# One exposed strand, many charges: optimizing an antibody Fv against a LytTR-type domain

The target is an HTH LytTR-type domain-containing protein from unclassified Lysinibacillus; LytTR domains are typically DNA-binding modules of bacterial regulators. The chemical problem is that the site is neither cleanly greasy nor cleanly charged. A strand (K53 to A57) offers backbone groups for pairing, with I52 and V55 as small hydrophobic patches. Around it lie acids (E36, D50, E68, E85) and bases (K81, R86, K90), often close together, so a charge that pleases one neighbor may trouble the next.

The binder is an antibody Fv. H: and L: mark its heavy and light chains, residues without a prefix belong to the target, and numbering runs sequentially along each chain. Every binding verdict below rests on computed interface scores, not on experiments, and the structures are modelled too.

Target sequence: MQVARMELGKVVVYMVDGDWFEIKETLQELENLLGEQFVRISKSAIVNIDSIKTVKASFNGTMELYLENGYEEVISRTYRKQFKERLGVK

Starting design: VH: QVQLVQSGSEVKKPGASVKVSCKASGYNFKSYGMSWVRQAPGQGLEWMGWIHPVVEPAKYGNNLQGRVTVTTDTSTATAYMEVRSLTSDDTAVYYCARHNYFGGDWSLDVWGQGTLVTVSS VL: DVVMTQSPLSLPVTLGQPASISCRSSQSLVDDDGNTLLNWFQQRPGQSPRRLIYKASNRDSGVPDRFSGSGSGTTFTLKISRVEAEDVGIYYCMQSLEQTYTFGQGTKVEIK

A model of the two together, with the target as the first chain:
């Protein structure tokens, strides 16, 4: 699994090979099932740390996350502290 | 087993550059930062800078700004440290050390074996 | 930068006797979560530094219980309850609260 995203009221899991699946679980339920390899970045997304290409942090605290598959996501303010702690970033 | 294995010793002339490598194994490289620390002969430890493999930017100590660049290659789980415009004052053993944050730790929990860089005219 | 000051800088000891090393910081090392970010390292002759203590008082795995760390705020102590020959080396405190991590000057422990 590369990323799980909320899309049109359902959770979609995107795999490394480009396949995708809809699941019944909420992102909160999925977060509770997933291990340390995964981190919540917003109300609508959970990412695999191994799928992260880079994260660009600015002086104003904005964090832009870039996945290996080319997708770009901004880490929401609410989840920023949790993300930093999970990756060992101050 | 968590290991950091550094490249071999180097002898350089003043004005040259040196690039030291630090190969990591036994842990998820993208989940931990890496510090570089040096020690001149008979002297104490000096923190040089820090990089996270996926979170930009790298950070540097105040005394070496402008001459030091730290990088990583996530495909080989290797960290690099380069010092430019070497002088004899840069003769030291250079260490890589892993940052740990888990449990609020924020310490250097695993160290490489060290790389001696000798700068002589 | 946070200044770390160790004392003494040289500590000759007799085998089997206790030893105590002090470290002071120019500012509090307590973070927003209440962690005290003070670390102790041992460097035996010819070796890389080894972590002994993190978060002021937590012994690292494999560190003998004769080593203990204490203190909070700005004043910290590393104690060795009964010095052994293998304890010869230089001991460093380090703060990890501020991103420019800084070390004390080191304390050289020698057998007298």

In the starting model, CDR-H2 ran alongside the target strand, CDR-H1 reached D50 and E68, CDR-H3 covered E85 to K90, and the light chain contributed contacts to K81 and K90. This design was the first incumbent, and each mutant was built on the incumbent of its moment.

## 1. H:V54R

H:V54 sat in the middle of CDR-H2, against the target strand. The H:V54R mutant was predicted to bind much more weakly, so the incumbent stayed. Valine had lain against I52, while its backbone hydrogen-bonded to T54 and paired with the backbone of V55. Arginine kept the V55 pairing and gained a salt bridge with D50, plus contacts with I49. However, H:N28 and H:K30 lost their hydrogen bonds to D50. The likely reason is that a long charged side chain displaced good neighbors and gave up the greasy contact with I52.

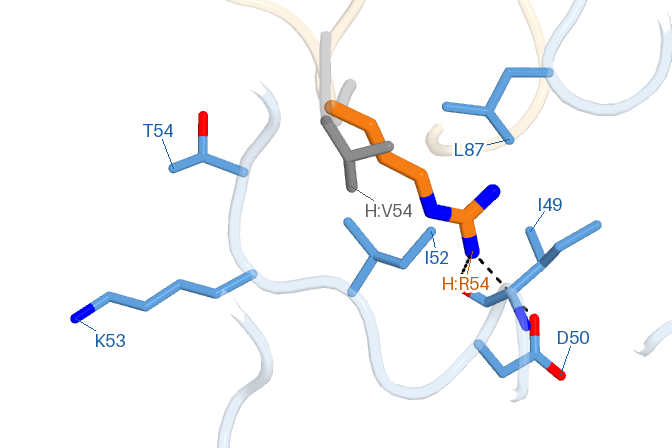
Close-up of H:V54R with target residues I49, D50, I52, K53, T54 and L87; the old side chain is gray, the new one orange and the target's residues blue. Dashes in these pictures mark polar contacts in a single prediction; a bond that most other predictions lack is treated as absent in the text.

## 2. H:V54A

The same position was next trimmed instead of enlarged. The H:V54A mutant also came out as a much weaker predicted binder, and the incumbent was kept. Valine's contacts were those with I52, T54 and V55 described above; for alanine, the model could not place the residue reliably against the target, so its new contacts are unknown. Alanine is still nonpolar but smaller, and probably fills too little of the space beside I52.

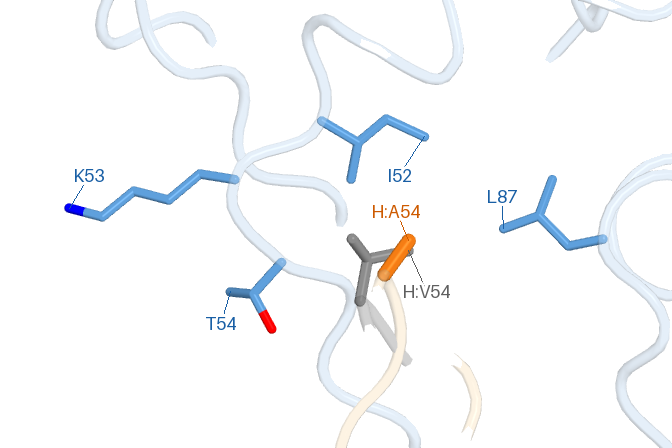
Close-up of H:V54A with target residues I52, K53, T54 and L87.

## 3. H:Y101T/H:W106E

Both mutations fell in CDR-H3, replacing two aromatic residues with a small polar one and an acid. The double mutant was predicted to bind more weakly than the incumbent, which remained in place. H:Y101 had rested on E85 and G88; threonine still touched G88 and hydrogen-bonded to the backbone of E85 and G88. H:W106 had covered G88, V89 and K90, whereas glutamate kept only K90. Lost nonpolar surface may be the cause, though the pair cannot show which mutation mattered more.

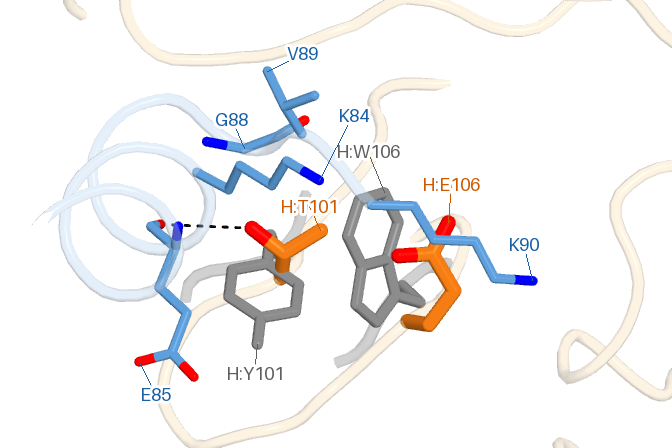
Close-up of H:Y101T and H:W106E with target residues K84, E85, G88, V89 and K90.

## 4. H:Y32H/L:Q99L

One mutation was in CDR-H1 and the other in CDR-L3, both at residues with little hold on the target. This mutant was predicted to bind more tightly and became the new incumbent. H:Y32 had made no lasting contact, and histidine only grazed L87. L:Q99 had merely brushed K90, while leucine settled against it. Leucine could plausibly lie along the nonpolar part of the lysine side chain, but the two mutations were never separated, so neither can claim the gain.

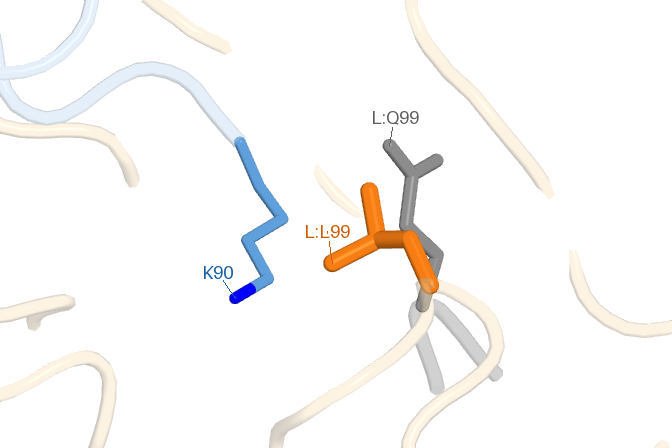
Close-up of L:Q99L with target residue K90.

## 5. H:E56D/H:Y101F

The first mutation shortened an acid in CDR-H2; the second removed a hydroxyl in CDR-H3. Together they were predicted to weaken binding, and the incumbent was retained. H:E56 had hydrogen-bonded to T54 while its backbone paired with V55 and A57. Aspartate kept the pairing but not the T54 bond, perhaps because it is shorter. Phenylalanine touched the same residues as tyrosine: E85, R86 and G88. The contacts therefore point toward H:E56D, without proving it.

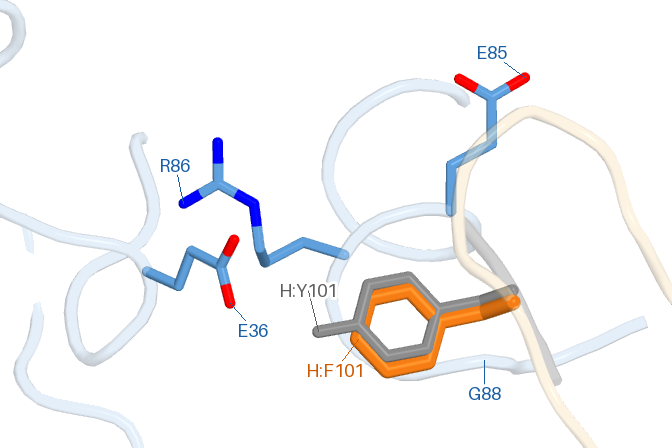
Close-up of H:Y101F with target residues E36, E85, R86 and G88.

## 6. L:L99D

The leucine gained in CDR-L3 was exchanged for an acid. Predicted binding was about the same, and the mutant was not adopted. Both side chains sat against K90, one nonpolar and one of opposite charge, which may be why the swap was tolerated. Contacts also shifted in the heavy chain: H:W106 gained R86, L87 and a hydrogen bond to the backbone of E85, while H:Y101 let go of E85 and R86, and the H:V54 backbone lost its bond to T54.

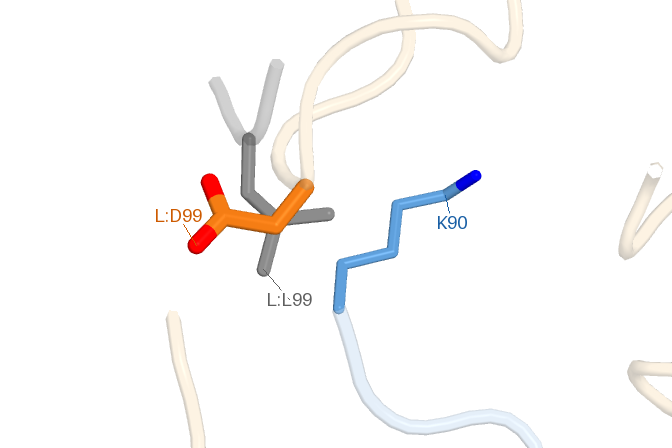
Close-up of L:L99D with target residue K90.

## 7. H:S31M

H:S31 lay in CDR-H1, near the junction of several target segments. Replacing it with methionine left predicted binding essentially unchanged, so the incumbent carried on. Serine had only grazed I49, R86, L87 and G88. Methionine, longer and nonpolar, made fuller contact with E36, I49 and R86. I49 is a natural partner for it, but the contacts do not explain why this brought no predicted gain.

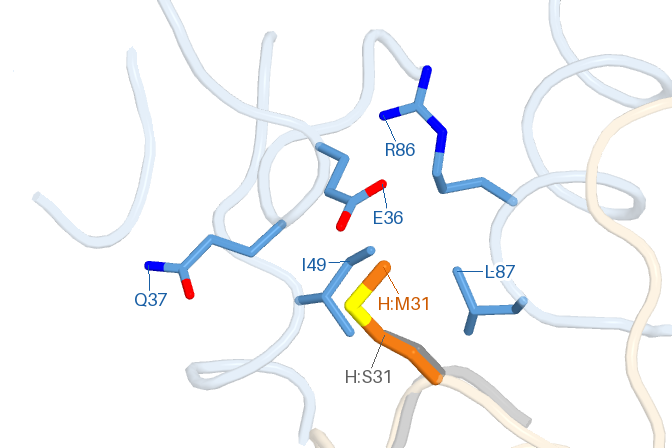
Close-up of H:S31M with target residues E36, Q37, I49, R86 and L87.

## 8. H:Y101R

Here the CDR-H3 tyrosine gave way to a long, positively charged side chain. The H:Y101R mutant was predicted to bind more tightly and took over as the incumbent. Tyrosine had rested on E85, R86 and G88. Arginine kept G88, formed a salt bridge with E36 and hydrogen-bonded to the backbone of R86. Contacts from H:W50 to V89 and from L:L99 to K90 were lost. A positive charge probably suits this spot because E36 and E85 are both acidic.

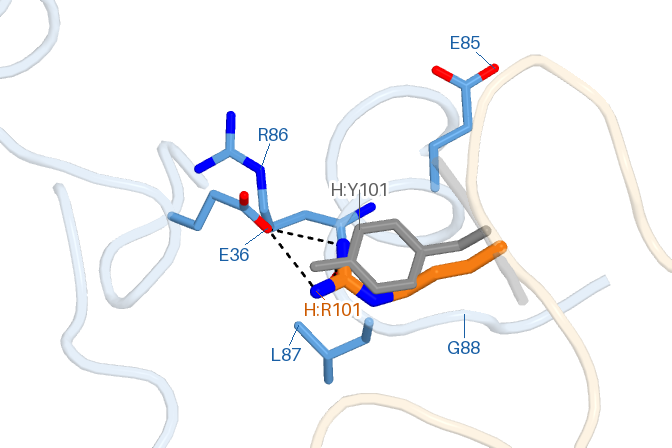
Close-up of H:Y101R with target residues E36, E85, R86, L87 and G88.

## 9. H:H52D/H:P57R

These mutations placed an acid and a base in CDR-H2. The double mutant was predicted to bind far more weakly, leaving the incumbent in charge. H:H52 had hydrogen-bonded to the backbone of L87 and lain against L87 and V89; H:P57 had only skimmed A57. Neither new residue could be placed with confidence. A charged aspartate seems a poor match for the nonpolar side chains of L87 and V89, but the share owed to H:P57R is unknown.

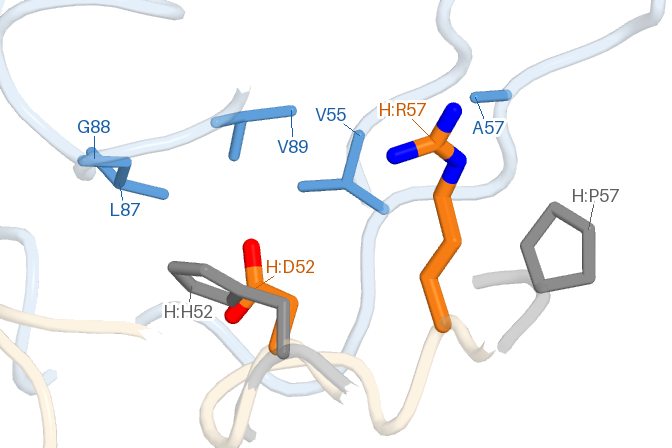
Close-up of H:H52D and H:P57R, with the variant laid onto the earlier design's pose, and target residues V55, A57, L87, G88 and V89.

## 10. H:W106I/L:D33N

The large CDR-H3 tryptophan became isoleucine, and an acid in CDR-L1 became its neutral amide. The predicted binding was on a par with the incumbent, which was kept. H:W106 had covered E85, G88, V89 and K90; isoleucine held only G88 and K90. L:D33 had formed a salt bridge with K81 while sitting near the like charge of E85, and asparagine hydrogen-bonded to both. Losing an attraction and a repulsion together may roughly cancel. Elsewhere, H:K30 gained a salt bridge with E68 and H:R101 lost G88, so the balance has several parts.

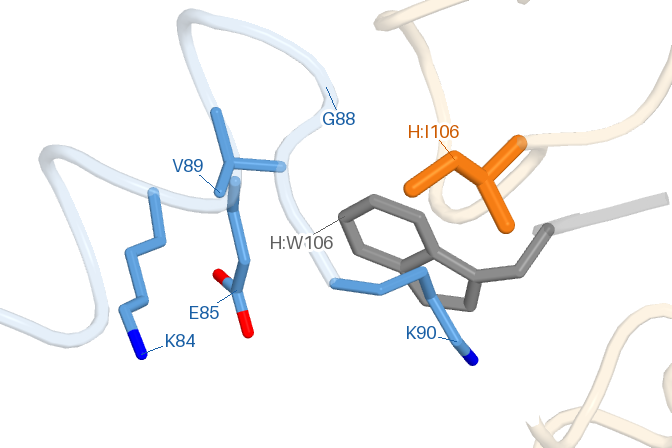
Close-up of H:W106I with target residues K84, E85, G88, V89 and K90.

## 11. H:H32I/H:P57Y

This pair joined a CDR-H1 mutation to one at the end of the CDR-H2 contact strip. The mutant was predicted to bind much more weakly, and the incumbent held its place. Histidine and isoleucine both just grazed L87. H:P57 had lightly touched A57, and tyrosine made no lasting contact. The H:E56 backbone lost its pairing with A57, although H:K30 gained a salt bridge with E68. Bulky tyrosine may have disturbed the neighboring strand pairing, but the pair leaves this open.

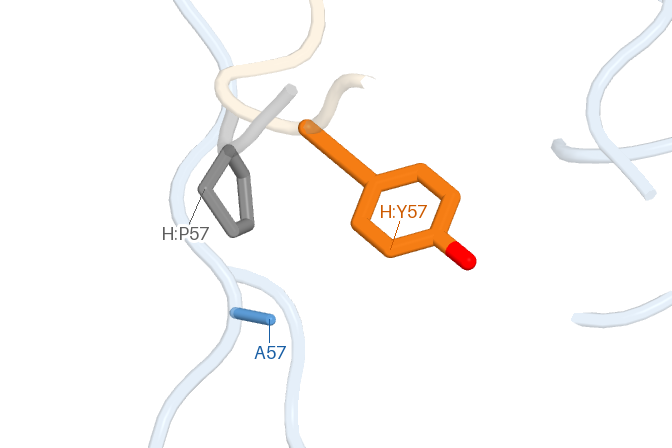
Close-up of H:P57Y with target residue A57.

## 12. H:F102W

One CDR-H3 aromatic was traded for a larger one. Predicted binding hardly moved, and the mutation was not carried forward. Both phenylalanine and tryptophan made only marginal contact with E36. With so little interface at stake, the added aromatic surface probably had nothing to work on.

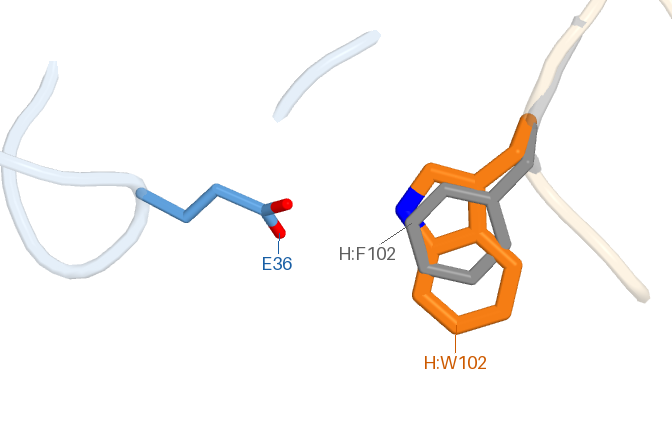
Close-up of H:F102W with target residue E36.

## 13. H:E56F/H:P57T

Two adjacent CDR-H2 residues changed at once. The result was a mutant predicted to bind far more weakly than the incumbent, which stayed. H:E56 had bonded to T54 and paired with V55 and A57 through its backbone. Phenylalanine kept the V55 pairing and lay against A57, but lost the bond to T54. Threonine at 57 had no stable contact. A nonpolar ring cannot replace glutamate's hydrogen bond, which may be part of the loss; H:P57T may be another. New contacts from H:K30 to E68 and from H:F102 to E36 did not rescue the prediction.

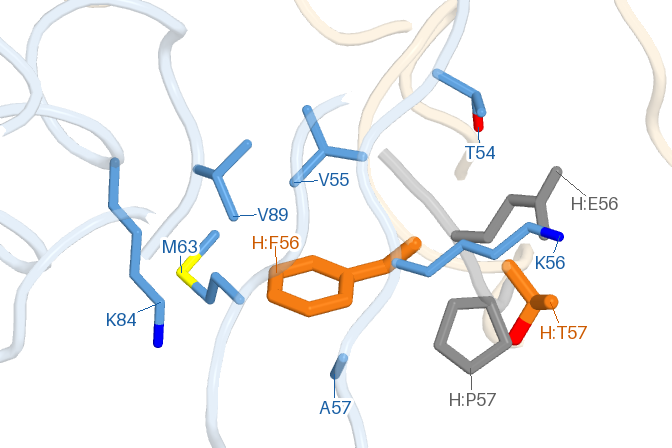
Close-up of H:E56F and H:P57T with target residues T54, V55, K56, A57, M63, K84 and V89.

## 14. H:R101K

The CDR-H3 arginine was replaced by the other long basic residue. The two were predicted to bind about equally well, and the incumbent was left alone. Arginine had bridged to E36, bonded to the backbone of R86 and touched G88; lysine only skimmed E85. Meanwhile, H:K30 gained a salt bridge with E68, and H:W106 exchanged V89 for L87. Retained positive charge near acidic residues may explain the tolerance, so the specific E36 bridge does not look indispensable.

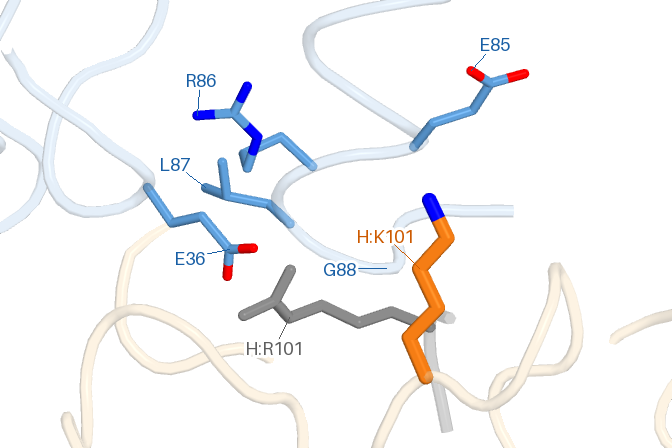
Close-up of H:R101K with target residues E36, E85, R86, L87 and G88.

## 15. H:E56Q

This mutation removed the charge of H:E56 but kept its length. It made no clear difference to predicted binding, and the incumbent continued. Glutamine kept the backbone pairing with V55 and A57 and rested against T54, in place of glutamate's hydrogen bond. The H:V54 backbone also lost its bond to T54. Similar size and polarity probably made the swap acceptable, which suggests that the negative charge itself was not essential.

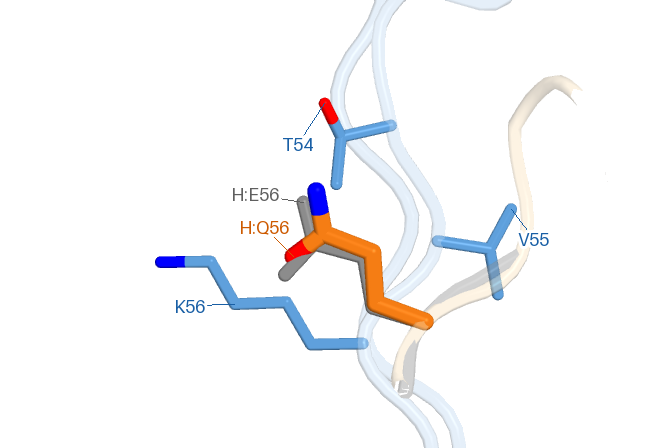
Close-up of H:E56Q with target residues T54, V55 and K56.

## 16. H:H52M

H:H52 was tested alone, with a flexible nonpolar side chain in its place. The H:H52M mutant was predicted to bind much more weakly, and the incumbent was kept. Histidine's hydrogen bond to the backbone of L87 and its contact with L87 and V89 had no dependable replacement, since the model could not settle methionine's position. Methionine is nonpolar and a poor hydrogen-bonding partner, which is a likely reason for the drop.

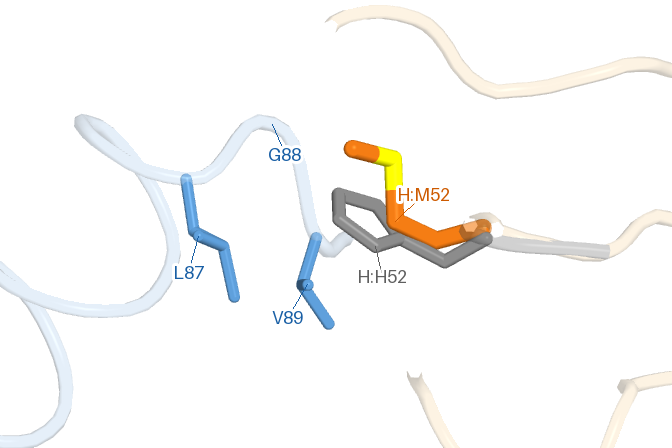
Close-up of H:H52M with target residues L87, G88 and V89.

## 17. H:S31M

The CDR-H1 mutation from trial 7 was repeated, now beside H:R101 instead of H:Y101. This time the mutant was predicted to bind more tightly, and it became the incumbent. As before, serine's glancing contacts gave way to fuller ones with E36, I49 and R86, while H:N28 lost its hydrogen bond to Q37. The added nonpolar contact with I49 probably helps. Why it counted only in this background is not clear from the contacts.

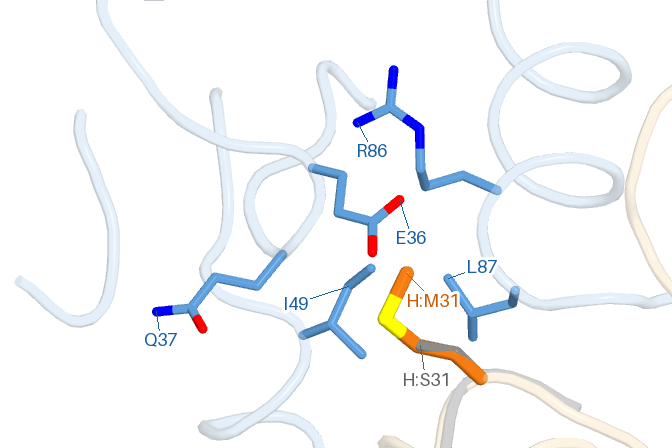
Close-up of H:S31M with target residues E36, Q37, I49, R86 and L87.

## The final design

The last incumbent was the best of the series. It carried H:S31M, H:Y32H, H:Y101R and L:Q99L, and was predicted to bind much more tightly than the starting design.

Final design: VH: QVQLVQSGSEVKKPGASVKVSCKASGYNFKMHGMSWVRQAPGQGLEWMGWIHPVVEPAKYGNNLQGRVTVTTDTSTATAYMEVRSLTSDDTAVYYCARHNRFGGDWSLDVWGQGTLVTVSS VL: DVVMTQSPLSLPVTLGQPASISCRSSQSLVDDDGNTLLNWFQQRPGQSPRRLIYKASNRDSGVPDRFSGSGSGTTFTLKISRVEAEDVGIYYCMQSLELTYTFGQGTKVEIK

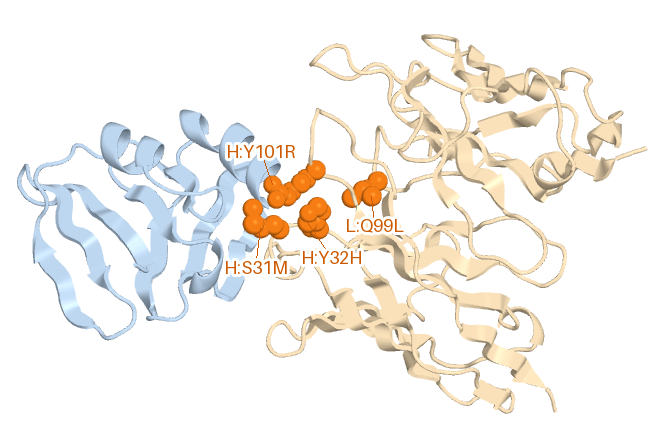
The whole final complex, with the target pale blue, the binder pale orange and the side chains that differ from the start shown as orange spheres.

## What this target wants from a binder

The predictions favor protecting CDR-H2 first. At H:54 they favor valine, a mid-sized nonpolar residue beside I52: alanine and arginine both failed badly in the models. At H:52 they favor histidine, which combines a hydrogen bond to the backbone of L87 with contact to L87 and V89. Methionine alone was costly, and aspartate fared no better in a pair. H:56 seems to want a polar side chain of glutamate's length, since glutamine was tolerated; aspartate and phenylalanine appeared only in weaker pairs. H:P57 is best left alone as a precaution: arginine, tyrosine and threonine all appeared in much weaker mutants, but never by themselves.

In CDR-H3, H:101 favors a long basic side chain near E36 and E85, with arginine and lysine about equal. H:106 lies over G88 and K90 and appears to suit a nonpolar residue. Isoleucine was tolerated alongside L:D33N, while glutamate appeared in a weaker pair. H:102 offered little leverage.

In CDR-H1, methionine at H:31 is worth trying for its contact with I49, though its predicted benefit depended on the background. H:N28 and H:K30 reach D50 and its surroundings and were never mutated, so their importance is inferred from contacts alone. On the light chain, L:99 accepted leucine or aspartate against K90, and L:D33 faces K81, where asparagine may also serve.

The broader lesson is that a new salt bridge does not guarantee a better prediction. H:V54R gained one and lost much more, whereas H:Y101R placed its charge where the neighboring contacts could largely accommodate it.